# Substitutions in a minibinder against a Eubacteriales peptidase-domain protein

The target was a peptidase S24/S26A/S26B/S26C domain-containing protein from Eubacteriales.

Target sequence: MPETFSLAEYADIIREVLDSGGEFTLFPRGTSMLPLIVEGRDSVTLEKRPPKTGDIAFYQRADGSFVLHRAIAFNGDTYTMCGDNQTAPEQGIEPRQVIASVKYVTRRGKRTDGSLGYKIYLLLWRSFFVRRVYFRLRRLFHGS

Starting binder sequence: SEEDARKYLKEMRAARREQRRQIAAIKANPTPDSKAQIKAVNDQLVADLRALNEKYGVPDVVI

Computed backbone of the complex, before any changes:
């Protein structure tokens, strides 16, 4: 079935809503933000706000593709982004590439904004993320 | 199309206005059922937005 909007048109719609001060809800597909965001089950609601470290950012790569990954660092000039289910950080993301921050994720009908459960998730995720990156680096050095 | 985008935005904004209105009404008259009512309103919003995307052929966002 043909789609009504191209990705470029959809990006323009998203920006228009956010620029007017609105919220925009999207339905992600993919596994890069597991276990937090499950495709088909969960939705993500965006707001126009520069991401702080720990926020999930909605941004575009140079080729125009959309990405929904966590901002794990900001050096004053660029962000480093990484999906919650990934170990390979993406560096050099400029603020102008960032469309929005995630205001909340809706998981099985429950929003994450202000929830204690989400705060606990972030603490555990940070621990598992560091552990995953460590084991990936150890494997590379061990096998060489 | 540009016309389809305008219709999509109009319908999406209407759904969010209705959700905000219903939430405000629940909060103005709190009851022991308020938490469940708020969840139901928010569940309905997500369902309405998903149906709207199906209506206009808007794809899920690949991440």

All structures and binding effects described here were computed, and none were measured.

## V46I+Y56H+D60I+V61F

In the starting binder, V46 touched target F27, Y56's backbone hydrogen-bonded to target T4, and D60 lay against target F27 and R29. V61 contacted target Y10, L26 and F66 and made backbone hydrogen bonds with F27 and R29. The complex bearing these substitutions was predicted to be far looser. No reliable pose emerged, and the substitutions could not be judged separately. The starting binder remained the working design.

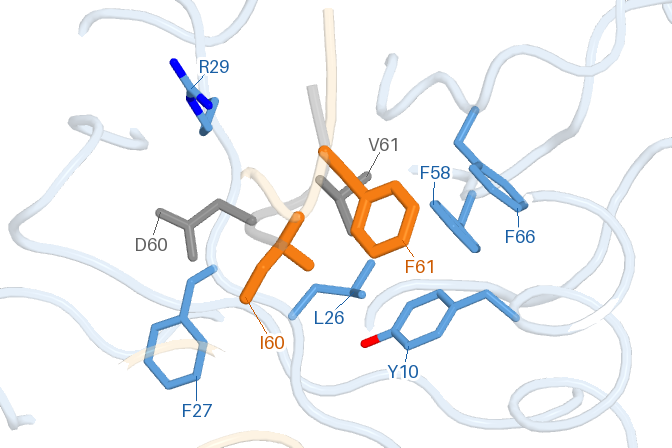
V61F and D60I near target Y10, F27, R29 and F66, with old side chains gray, new ones orange and target residues blue. Only one of the repeated predictions is pictured each time, with dashes for its possible hydrogen bonds; the text goes by what most predictions agree on, which may be fewer bonds.

## L45K

L45, in the binder's second helix, had no persistent target contact. When lysine was introduced, the modelled complex was weaker. K45 made no steady contact either, but binder R16 lost its salt bridge to target E23 and its hydrogen bond to T25, suggesting an indirect effect. L45 stayed.

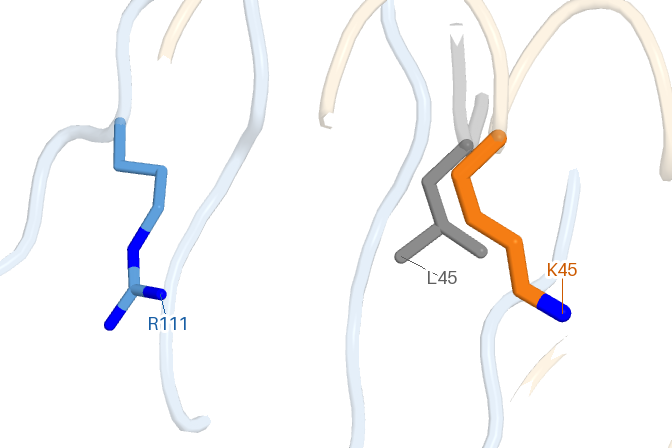
L45K beside target R111.

## K39T

Binder K39 rested against target G109. Following K39T, predicted binding was enhanced, and this became the working design. Threonine reached target G109 and K110, while binder N42, D43 and V46 gained packing against target G109, R108 and T106, respectively. A short, uncharged side chain probably let the helix settle against this positively charged loop.

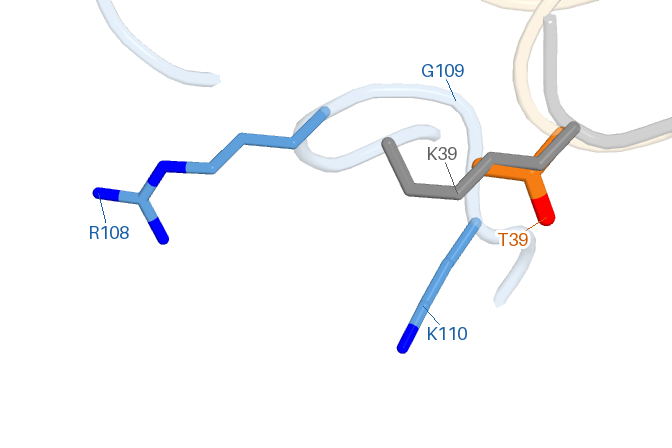
K39T beside target R108, G109 and K110.

## N42F

One helical turn along, binder N42 also touched target G109. Computed binding deteriorated after N42F. The ring contacted target Y104, G109 and R111, but binder D43 lost target R108. Its bulk may have disturbed the fit along the loop, and N42 was retained.

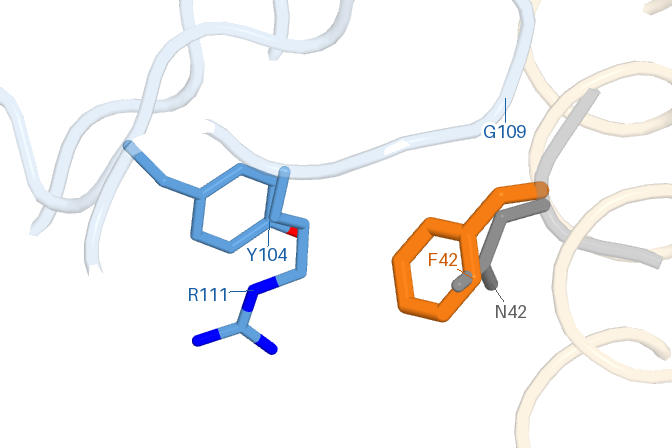
N42F among target Y104, G109 and R111.

## V58R

V58, in the binder's C-terminal tail, sat against target F5 and Y10. V58R seemed to diminish predicted affinity greatly and was dropped. The binder adopted another pose, with R58 making no lasting contact. A long, charged side chain presumably suited this aromatic patch poorly.

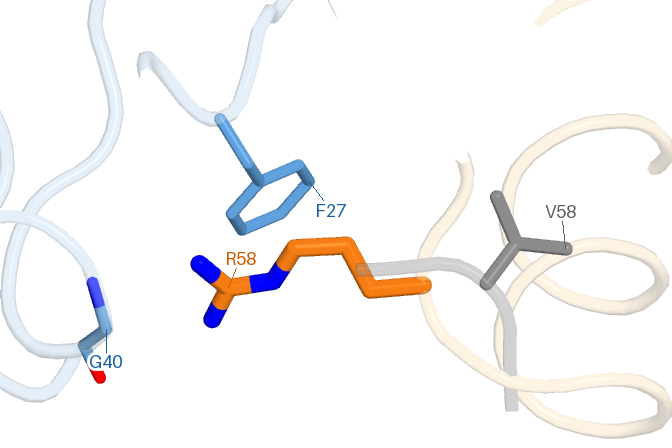
V58R with target F27 and G40, the old binder overlaid on the new pose.

## L49N

Binder L49 lay across target T25 and F27. The complex bearing L49N was expected to be much looser, so leucine stayed. Asparagine touched only F27, and although the first helix gained some contacts, binder M12, R16 and T39 lost theirs with target V17, T25 and K110. Leucine's larger nonpolar surface probably covered this strand better.

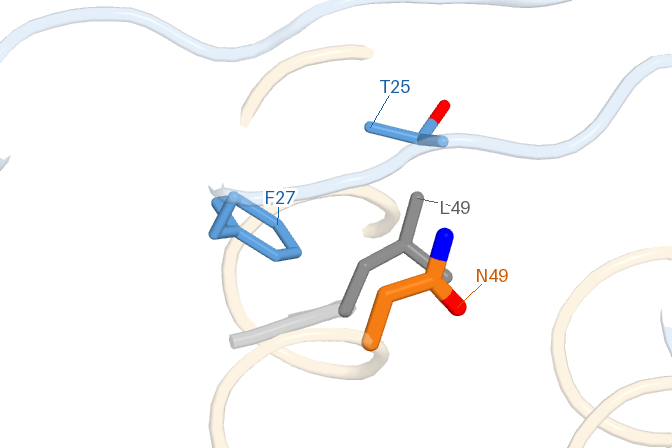
L49N beside target T25 and F27.

## R50I

Binder R50 also leaned on target F27. With isoleucine introduced, the modelled complex was far weaker, and the substitution was discarded. I50 still touched F27, but the overall pose changed. That contact did not explain the loss, though arginine's reach or charge may have mattered.

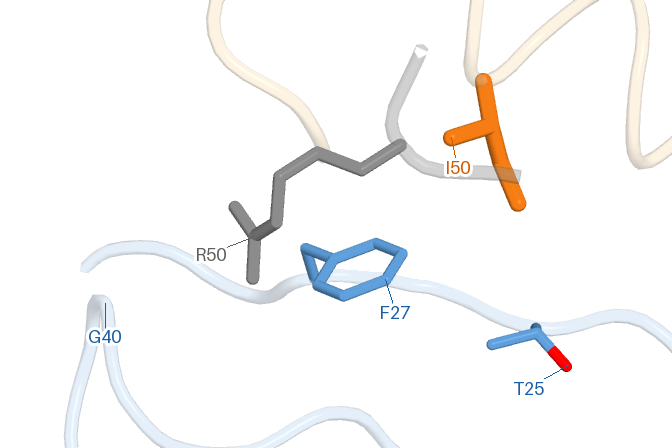
R50I near target T25, F27 and G40.

## D43P+R50V+Y56Q+D60Q

Binder D43 contacted target R108, R50 touched F27, Y56's backbone bonded to T4, and D60 met F27 and R29. Following these substitutions, predicted binding was sharply reduced, and none was kept. No dependable pose was found. Proline can disrupt a helix and R50V resembled R50I, but the cause could not be isolated.

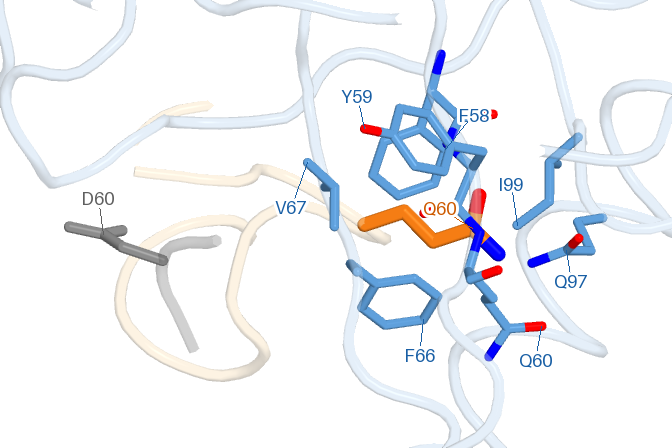
D60Q near target F58, F66 and V67, the variant overlaid on the earlier design's pose.

## V46N

Binder V46 packed against target F27 and T106. Computed binding remained comparable after V46N, and valine stayed. Asparagine kept F27 and exchanged the T106 contact for a hydrogen bond to target S43. Elsewhere, binder R50 gained a hydrogen bond to target G40's backbone, while V61 lost its backbone bond to F27. Gains and losses apparently balanced.

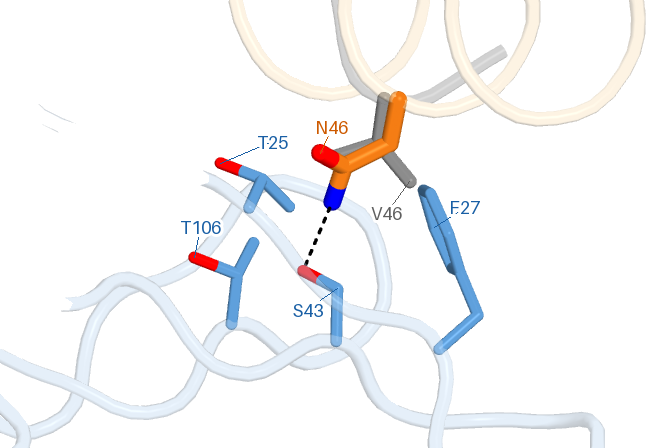
V46N among target T25, F27, S43 and T106.

## L9D+R16N+V62I+I63K

Binder L9 touched target I13, and R16 formed a salt bridge with target E23 and hydrogen bonds to its backbone and T25. Binder V62 only grazed target R29 and F66, whereas I63 nestled against P28, G30, M33 and L68 and bonded to R29's backbone.

The set seemed to diminish predicted affinity severely and was abandoned. The pose became uncertain. Placing charges at the nonpolar contacts of L9 and I63 was a plausible cause, though neither substitution was tested alone.

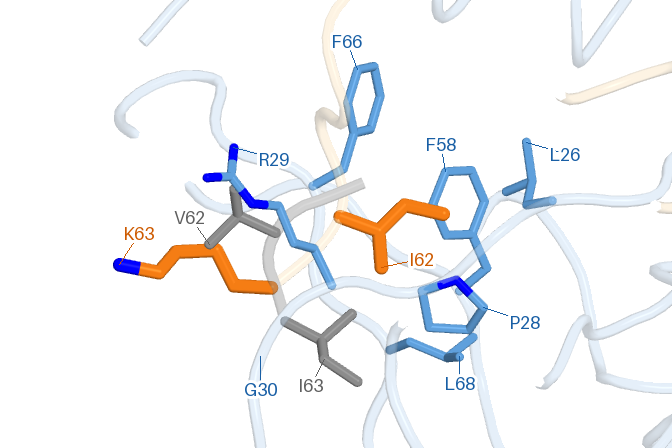
I63K and V62I near target P28, R29, F66 and L68.

## V61I

In the working design, V61 contacted target L26 and F66 and made backbone hydrogen bonds with F27 and R29. The complex bearing V61I was predicted to be tighter, making this the new working design.

Isoleucine packed against target Y10 and kept the R29 bond, though the other contacts lapsed. Binder Y56 and P59 gained target F5, and P59 also reached L7. The extra carbon may have seated the tail better against the target's nonpolar N-terminal region.

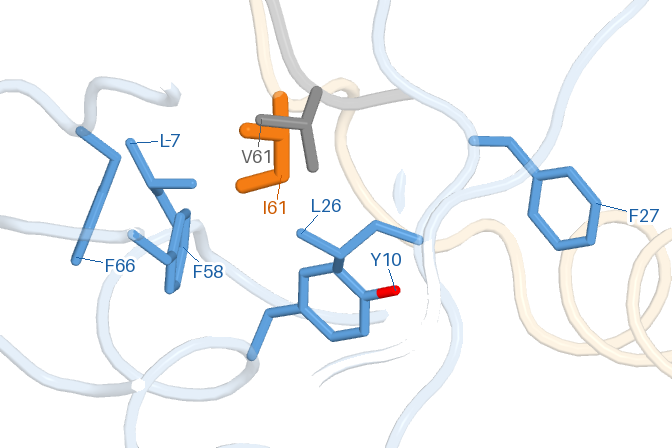
V61I among target L7, Y10, L26 and F66.

## D60E

Binder D60 now packed against target R29 and formed a salt bridge with it. When D60E was introduced, the modelled complex was weaker, so aspartate stayed. Glutamate kept the packing but lost the bridge. In this setting, the longer side chain may have placed its charge less well.

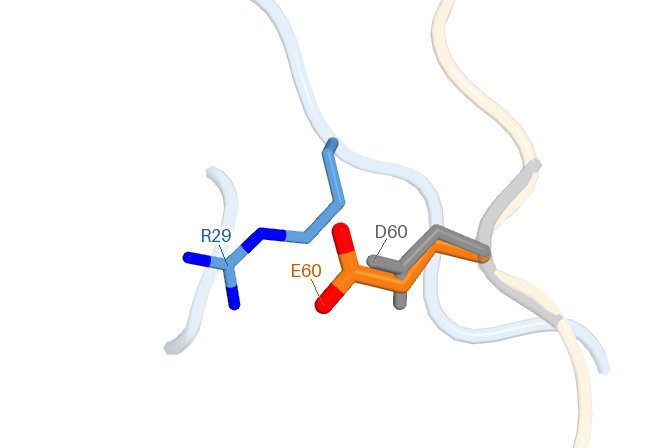
D60E beside target R29.

## N42F with I61 in place

Binder N42 now touched target G109 and hydrogen-bonded to R111. Following N42F, predicted binding was greatly reduced, and asparagine was again retained. The ring contacted both residues but could not supply that hydrogen bond. Together, the two N42F designs suggested that a small polar residue suited this loop better.

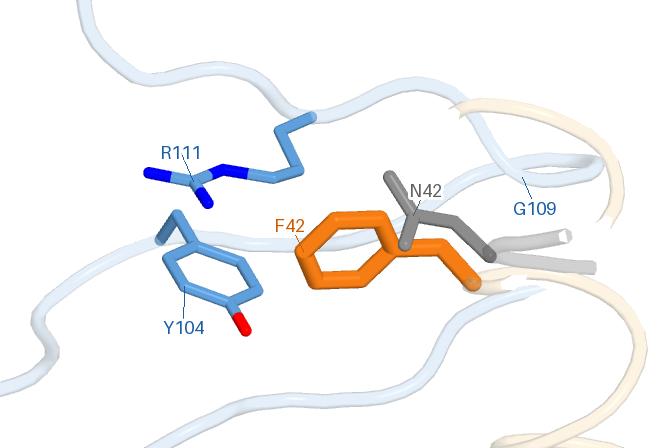
N42F near target Y104, G109 and R111.

## R6Q

R6, in the binder's first helix, made no regular target contact. Computed binding stayed comparable after R6Q, which was not carried forward. Glutamine also remained clear of the target, which probably explained the tolerance.

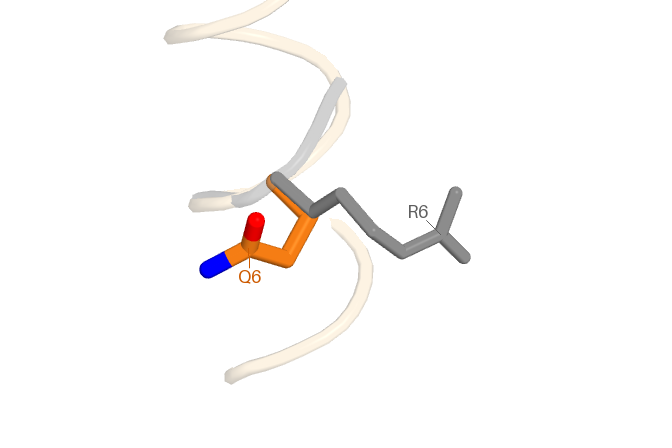
R6Q, with no target residue close enough to be drawn.

## L9K

Binder L9 rested on target I13. L9K seemed to lower predicted affinity drastically and was set aside. No trustworthy pose remained. As with the earlier set containing L9D, a charge probably fitted poorly against this nonpolar helix face.

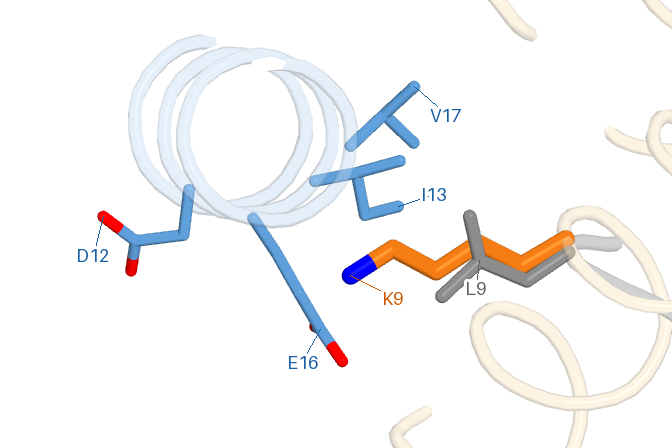
L9K near target I13, E16 and V17, the variant overlaid on the earlier design's pose.

## L9I+R16Q+D43E+D60E

Binder L9 touched target I13, R16 engaged E23 and T25, D43 lay against R108 and G109, and D60 formed its salt bridge with R29. The complex bearing these substitutions was expected to be tighter, and they all entered the working design.

I9 reached target I13 and V17, Q16 kept only the hydrogen bond to E23's backbone, and E43 retained R108. E60 preserved the R29 salt bridge this time, so its effect apparently depended on context. Binder Y8 and M12 gained packing against target Y10 and F24, respectively, and binder R13 hydrogen-bonded to target S20. The first helix may have fitted better, but no single substitution could be credited.

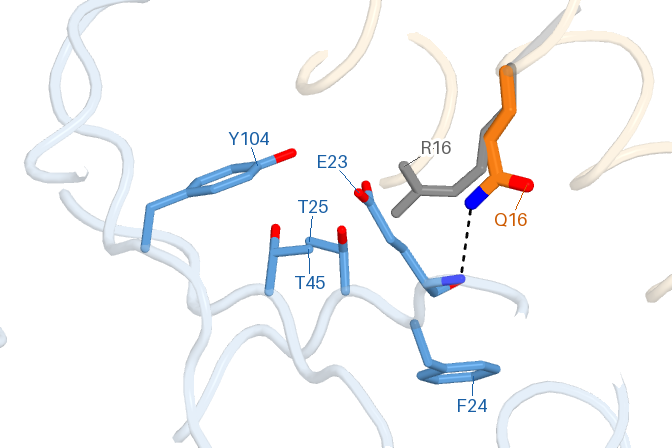
R16Q beside target E23, F24 and T25.

## L49E

Binder L49 still covered target T25 and F27. With L49E introduced, the modelled complex was weaker, and leucine stayed. Glutamate kept both contacts and added a hydrogen bond to T25, but binder M12 lost target V17 and F24, and Y56 lost its packing against T4. As with L49N, a polar replacement seemed to unsettle neighbouring nonpolar contacts.

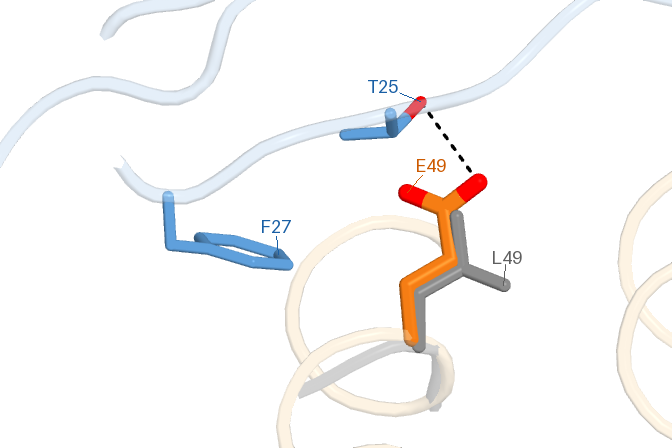
L49E beside target T25 and F27.

## The final design

The best design overall carried L9I+R16Q+K39T+D43E+D60E+V61I. It was predicted to bind far better than the starting binder, with a confidently modelled interface.

Final binder sequence: SEEDARKYIKEMRAAQREQRRQIAAIKANPTPDSKAQITAVNEQLVADLRALNEKYGVPEIVI

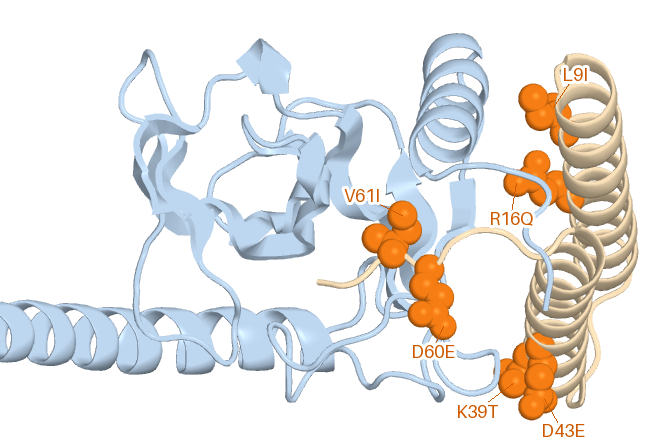
The whole final complex, target pale blue and binder pale orange, with side chains that differ from the start as orange spheres.

## What the predictions favored

The predictions favored nonpolar coverage of target F5, Y10, I13, V17 and F24, supplied by binder Y8, I9, M12, V58 and P59. In the binder's tail, I61 packed against target Y10 and F66, I63 covered P28, M33 and L68, and both bonded to R29's backbone. An acidic residue at binder position 60 could pair with R29, although glutamate did so only in combination with other substitutions.

Along the binder's second helix, the predictions favored leucine at 49 and arginine at 50 against target F27, with valine or asparagine tolerated at 46. Small polar residues, T39 and N42, suited the target loop around G109.

The binder substitutions to avoid, by these predictions, were positive charges at 9 or 58, polar residues at 49, phenylalanine at 42 and isoleucine at 50. Lysine at 45 was also unfavorable, even without a steady target contact.